A phenylalanine on a loop marked one side of the binding site on CnxG, the small subunit of molybdopterin synthase from Pezizomycotina. The site also took in several strands, a tyrosine-bearing loop and the C-terminal tail. All structures and binding effects described here were predicted by computation, and none was measured in a laboratory.

Target: MSFKMLYFAAAADYAKCAAELLPAPCTVKELFALLDKKYPGMADVLESSMLTVNLEYVDLLDEHGAQGATVIKEGDEVAVIPPVSAG

Starting minibinder: SKIRKVLRTLKNLLLAQARKTPDYEEKREAEDIAFDIENILNEDEVDVDDIEEAIERLEDFYEKYGGFFDEQDRKFLKYLIKLLTRLKNN

Co-folded model of the target and the binder:
Amino acid sequence: MSFKMLYFAAAADYAKCAAELLPAPCTVKELFALLDKKYPGMADVLESSMLTVNLEYVDLLDEHGAQGATVIKEGDEVAVIPPVSAG
Amino acid sequence: SKIRKVLRTLKNLLLAQARKTPDYEEKREAEDIAFDIENILNEDEVDVDDIEEAIERLEDFYEKYGGFFDEQDRKFLKYLIKLLTRLKNN
């Protein structure tokens, strides 16, 4: 079981790919831990990034907001959208 | 808002492309759309009609100039337009 991970801007540079399949199911919190281990330096990019699951934003909230507990399922599409500067 | 975040990302992507493109027409159109987006961002409330017009301009721009972007930025532009379209319909 897998989901599709999309990397944009700086995130693609760290992953050295635009997309990959990752094991499902996976929580958003578990995804961040996995990417941090798999791609050294990615955690800093992720902390300033927007994340979407199936074109819906997932706000990274503290433990009370619980967005890190969102479950990514097989067939889902997840994207990391880091900040972009104009120049 | 989430629409504002997507709009801001789109504006910055267009301006970054405008700075590096050698094509004068692409540069002017990218800057023109970025200016329209900035005007939307300066309003207290986001008007859905303004978003729809921006999406139409972005889709036309993508059709005309998407091939001028490197592949990663082209896919990013396409994804952001799709995300904006999704958020507009909410």

The 90-residue binder faced the target with helices 1 and 4. Each candidate was made from the working design, the best so far, and compared with it.

## Candidate 1: K2L/L83A

The binder's Lys2, on helix 1, rested on target Tyr57, while its Leu83, on helix 4, met target Thr52, Leu55 and Tyr57. With K2L/L83A, the binder was expected to bind far less tightly. Leu2 kept the tyrosine contact, but Ala83 only grazed target Leu55. A methyl group was probably too small to cover this largely nonpolar patch.

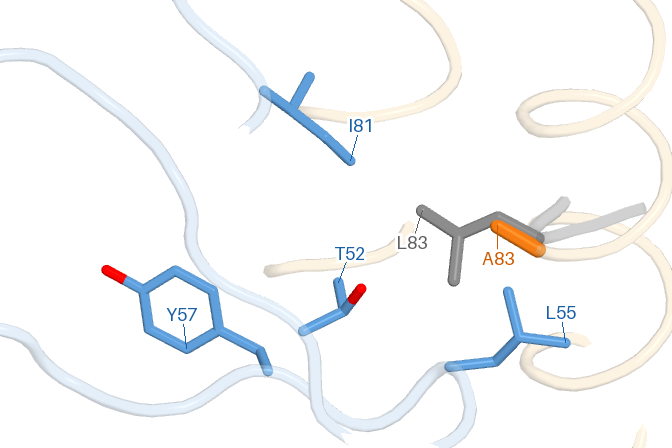
L83A is shown with the old side chain in gray, the new one in orange, and target Thr52, Leu55, Tyr57 and Ile81 in blue. In every panel, a dashed line is a polar contact in that particular model; the text goes by what most predictions agree on, which may be fewer bonds.

## Candidate 2: T9F/N12F

On helix 1, Thr9 touched target Val84, and Asn12 lay along target Val84, Ser85 and Ala86, hydrogen-bonding to the valine's backbone. For this binder, T9F/N12F was predicted to hinder binding severely. No reliable bound arrangement emerged, leaving no contacts to interpret. Two bulky rings may have crowded the target's tail.

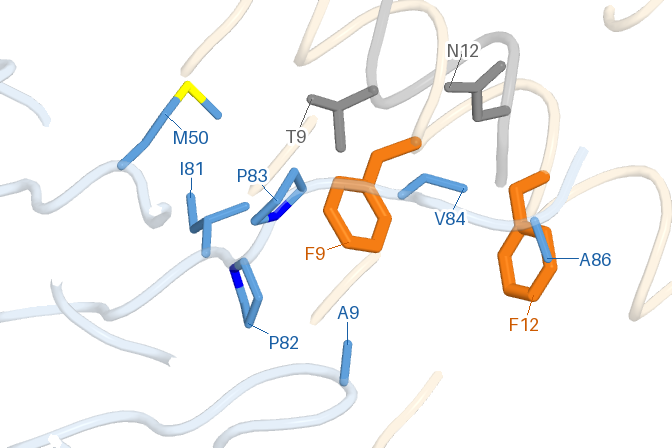
T9F/N12F is shown with target residues including Pro82, Pro83, Val84 and Ala86.

## Candidate 3: K5W/Y79L

Lys5 of helix 1 touched target Met50. Tyr79 of helix 4 contacted target Leu6, Phe8, Leu55, Ala79 and Ile81 and hydrogen-bonded to Thr52. Versus the working design, K5W/Y79L was modelled to bind far worse. Trp5 reached target Met50, Pro82 and Pro83, while Leu79 retained only Phe8, Leu55 and Ile81. Binder position 79 may prefer a polar ring, although the tryptophan could also have been responsible.

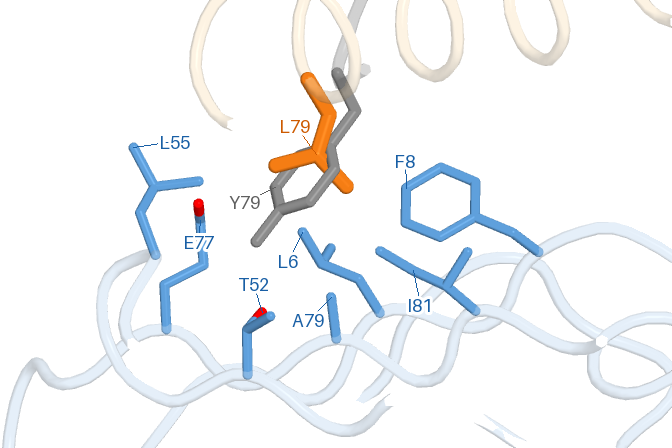
Y79L is shown with target Phe8, Thr52, Leu55 and Ile81.

## Candidate 4: K2A/L83N

The binder's Lys2 and Leu83 shared target Tyr57, with the leucine also covering Thr52 and Leu55. The K2A/L83N mutations greatly compromised predicted affinity. Ala2 still touched the tyrosine, and Asn83 hydrogen-bonded to it but lost the other two partners. The polar bond was apparently a poor exchange for nonpolar packing.

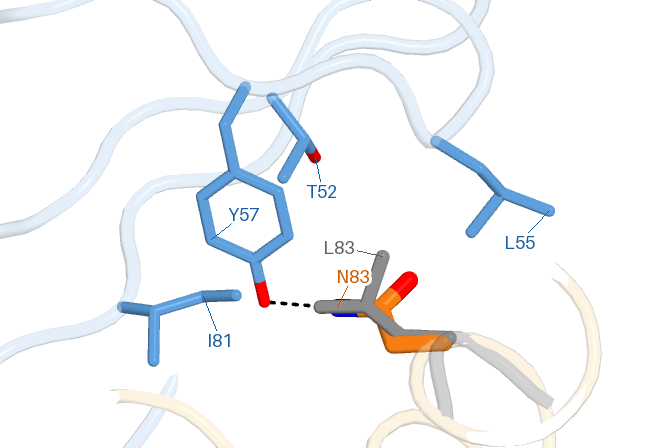
L83N is shown beside target Thr52, Leu55, Tyr57 and Ile81.

## Candidate 5: L13F/K82Y

Leu13 of helix 1 only brushed target Val84, and Lys82 of helix 4 leaned on target Leu55. With L13F/K82Y, much weaker binding was expected. Both rings merely reproduced the old contacts, while the binder's Leu83 lost target Leu55. The added bulk may have disturbed neighboring packing.

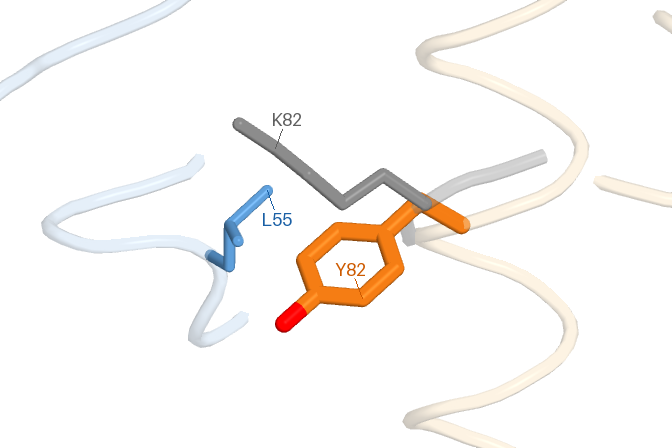
K82Y is shown next to target Leu55.

## Candidate 6: Y79R/K82A

The binder's Tyr79 spanned the patch around target Phe8 and Thr52, and its Lys82 touched target Leu55. Y79R/K82A was computed to hinder binding greatly. Arg79 kept target Phe8 and Leu55 and formed a salt bridge with Glu77. However, Ala82 scarcely reached target Leu55, and the binder's Leu83 lost it. The new charge pair seemingly could not offset the thinner packing there.

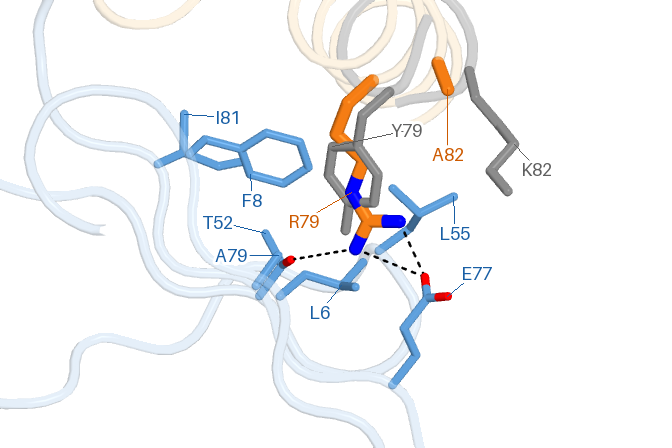
Y79R/K82A is shown with target Phe8, Leu55 and Glu77.

## Candidate 7: N12S/N90L

The binder's Asn12 lay along the target's tail, and its terminal Asn90 grazed target Glu56. Versus the working design, N12S/N90L was predicted to bind worse. Ser12 preserved the backbone hydrogen bond to target Val84 but lost Ser85 and Ala86, and Leu90 made no lasting contact. Serine was probably too short to cover the tail.

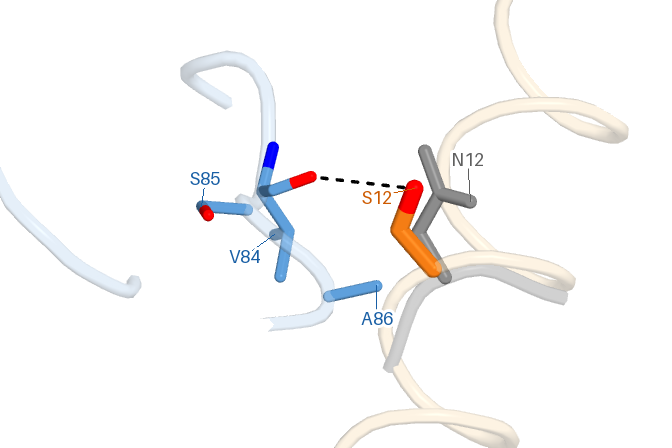
N12S is shown beside target Val84, Ser85 and Ala86.

## Candidate 8: K2Q/L83P

The binder's Lys2 touched target Tyr57, and its Leu83 sat against target Thr52, Leu55 and Tyr57. The K2Q/L83P mutations sharply reduced computed affinity. Gln2 made only glancing contacts, Pro83 kept all three partners, and the binder's Tyr79 switched its hydrogen bond from target Thr52 to Glu77. Proline lacks the backbone NH that a helix uses for hydrogen bonding, so it may have strained helix 4.

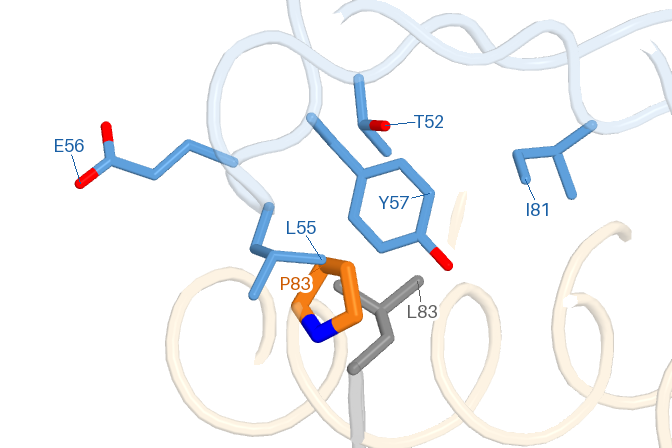
L83P is shown with target Thr52, Leu55 and Tyr57.

## Candidate 9: Y79H/L83A

The binder's Tyr79 and Leu83, one helical turn apart, both contacted target Thr52 and Leu55. With Y79H/L83A, the binder was expected to bind far less tightly. It could not be placed on the target with confidence. L83A had now appeared in two poor candidates, making it a plausible cause, but the histidine's effect was not isolated.

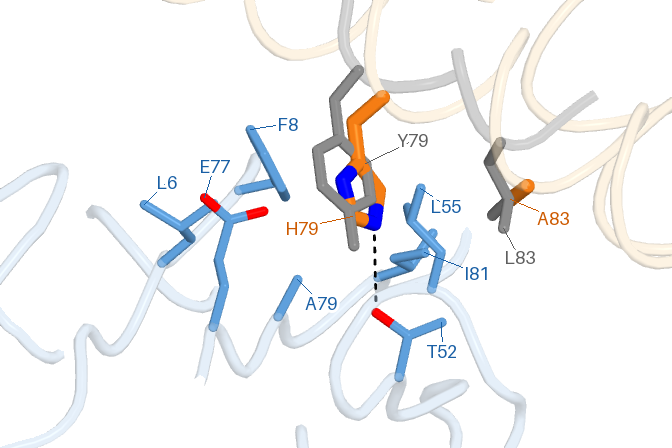
Y79H/L83A is shown with target Phe8, Thr52, Leu55 and Ile81.

## Candidate 10: T9I/Y79F

The binder's Thr9 touched target Val84, and its Tyr79 hydrogen-bonded to target Thr52 amid several nonpolar contacts. For this binder, T9I/Y79F was predicted to hinder binding. Ile9 kept the valine contact, Phe79 lost the hydrogen bond and target Leu6, and the binder's Asn12 lost target Ala86. Each mutation removed a hydroxyl, and either loss might have mattered.

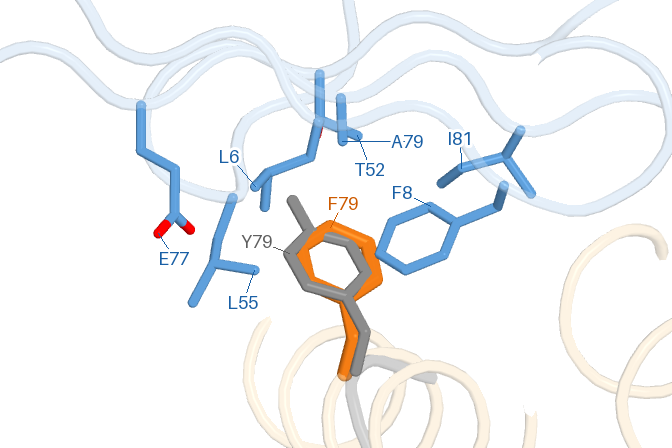
Y79F is shown with target Leu6, Phe8 and Thr52.

## Candidate 11: N12F/R86Y

The binder's Asn12 hydrogen-bonded to target Val84, and Arg86 of helix 4 formed a salt bridge with target Glu56. Versus the working design, still the starting sequence, N12F/R86Y was modelled to bind worse. Phe12 touched only the valine, without a hydrogen bond, and the binder's Phe76 lost that valine. Tyr86 met target Leu55 and hydrogen-bonded to Glu56. Giving up the backbone bond or the charge pair probably outweighed these gains.

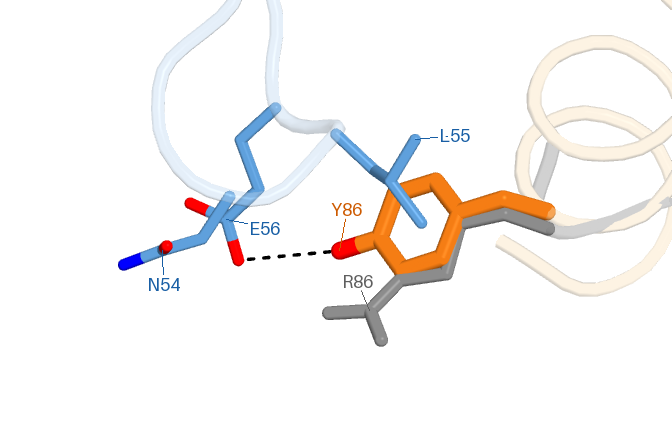
R86Y is shown beside target Asn54, Leu55 and Glu56.

## Candidate 12: L58M/F76Y

Leu58 of helix 3 had no stable target contact, while Phe76 of helix 4 nestled against target Phe8, Ile81 and Val84. The L58M/F76Y mutations boosted predicted affinity, and both entered the working design. Tyr76 kept those partners, added target Ala9 and Pro82, and hydrogen-bonded to the proline's backbone. Met58 stayed off the interface, so the likelier, though unisolated, cause was the new hydroxyl finding a backbone carbonyl.

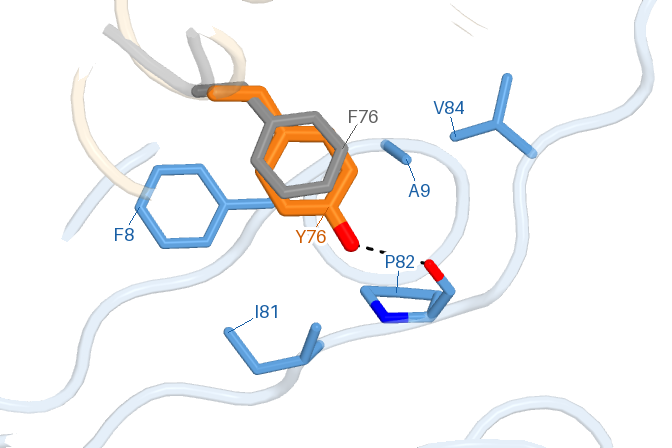
F76Y is shown with target Phe8, Ala9, Ile81, Pro82 and Val84.

## Candidate 13: K5R/Y79H

The binder's Lys5 rested on target Met50, and its Tyr79 still bridged the patch around target Phe8 and Thr52. With K5R/Y79H, the binder was expected to bind more tightly, and both mutations were kept. Arg5 retained the methionine contact and hydrogen-bonded to the backbone of target Ser48. His79 touched only target Phe8, but the binder's Leu83 gained target Ile81 and its Arg86 gained target Leu55. The smaller polar ring may have let helix 4 settle differently, or the arginine may have supplied the gain.

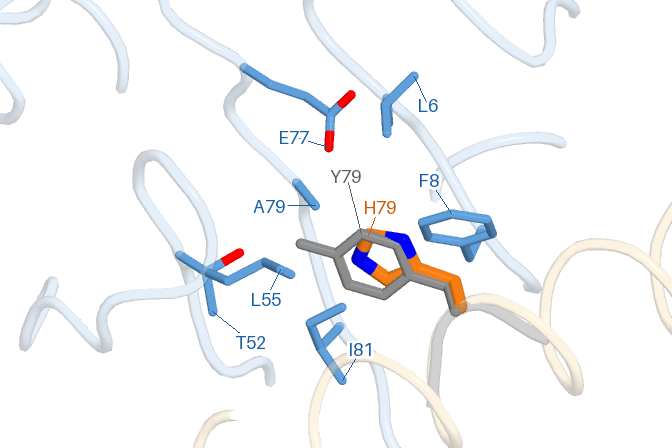
Y79H is shown with target Phe8, Thr52, Leu55 and Ile81.

## Candidate 14: K2L/K75D

The binder's Lys2 lay on target Tyr57, and Lys75 of helix 4 skimmed target Phe8. K2L/K75D was computed to help binding and was carried forward. Leu2 and Asp75 had the same partners as before, so contacts did not explain the gain. The result did suggest that L83A had been the liability in candidate 1.

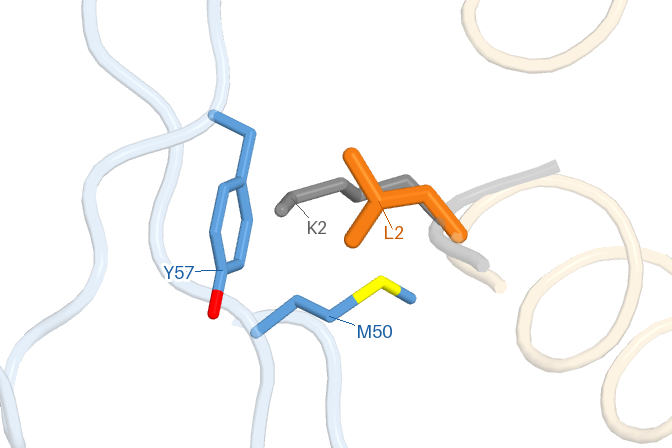
K2L is shown beside target Met50 and Tyr57.

## Candidate 15: R19Y/L83I

Arg19 of helix 1 now hydrogen-bonded to the backbone of target Ala86, and the binder's Leu83 covered target Thr52, Leu55 and Ile81. Versus the working design, R19Y/L83I was predicted to bind worse. Tyr19 made no lasting contact and Ile83 kept only target Ile81, although the binder's Leu15 gained target Ala86. The lost bond or isoleucine's branching near the backbone could have been responsible.

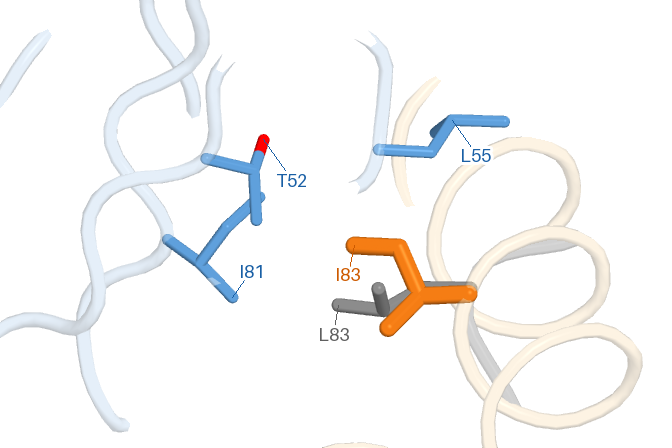
L83I is shown with target Thr52, Leu55 and Ile81.

## Candidate 16: Q72I/L83N

Gln72 of helix 4 grazed target Ala9, Ala12 and Asp13, while the binder's Leu83 met target Thr52, Leu55 and Ile81. The Q72I/L83N mutations severely compromised modelled affinity. Ile72 reached target Ala12 and Ala18, and the binder's Leu87 gained target Tyr57. Asn83 hydrogen-bonded to that tyrosine but left the leucine's patch, again suggesting a need for nonpolar packing there.

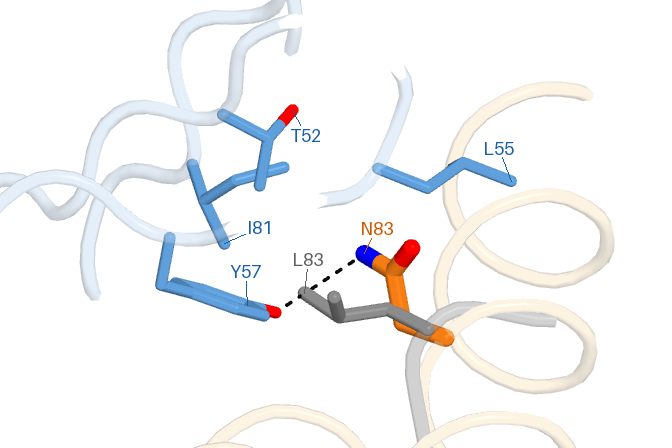
L83N is shown with target Thr52, Leu55, Tyr57 and Ile81.

## Candidate 17: L2W/Y76G

The binder's Leu2 touched target Tyr57, and its Tyr76 linked the target's Phe8 loop to the tail at Pro82. With L2W/Y76G, far weaker binding was expected. Trp2 added target Met50, but Gly76 hardly reached target Phe8. The binder shifted, rearranging the contacts of helix 1. Removing the ring probably removed an anchor.

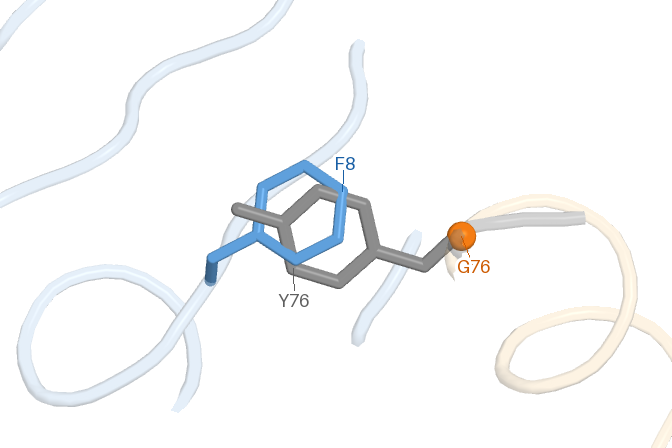
Y76G is shown near target Phe8, with the old binder overlaid on the new pose.

## The final design

Candidate 14 was the best overall, carrying K2L/K5R/L58M/K75D/F76Y/Y79H. It was predicted to bind far better than the start, with a confidently modelled interface.

Final sequence: SLIRRVLRTLKNLLLAQARKTPDYEEKREAEDIAFDIENILNEDEVDVDDIEEAIERMEDFYEKYGGFFDEQDRDYLKHLIKLLTRLKNN

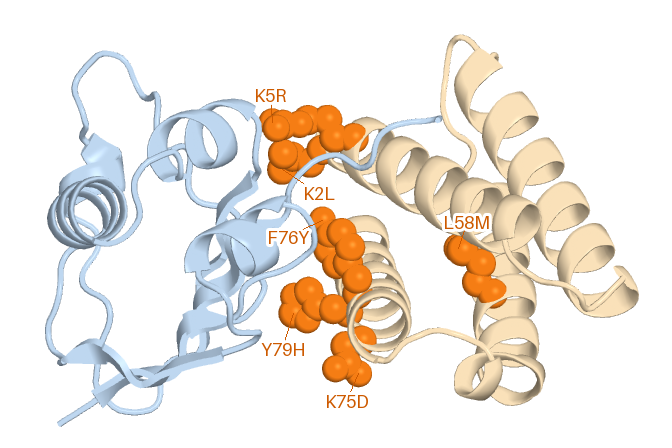
The final complex is shown with the target in pale blue, the binder in pale orange and the mutated side chains as orange spheres.

The predictions favored two anchors on helix 4. Tyrosine at binder position 76 combined packing around target Phe8 with a backbone hydrogen bond to target Pro82. Leucine at binder position 83 covered target Thr52, Leu55 and Ile81. Nearby, the binder's His79 met target Phe8 and Ala79, its Lys82 leaned on target Leu55, and its Arg86 paired with target Glu56.

On helix 1, they favored Asn12 and Arg19, polar side chains that bonded to the backbone of the target's tail, with Thr9 against target Val84. The binder's Leu2 covered target Tyr57, and its Arg5 and Val6 rested on target Met50.

Because mutations came in pairs, individual effects remained inferences. With that caution, the predictions argued against stripping the ring from binder position 76, putting alanine, asparagine, proline or isoleucine at 83, and placing bulky rings at 9 and 12.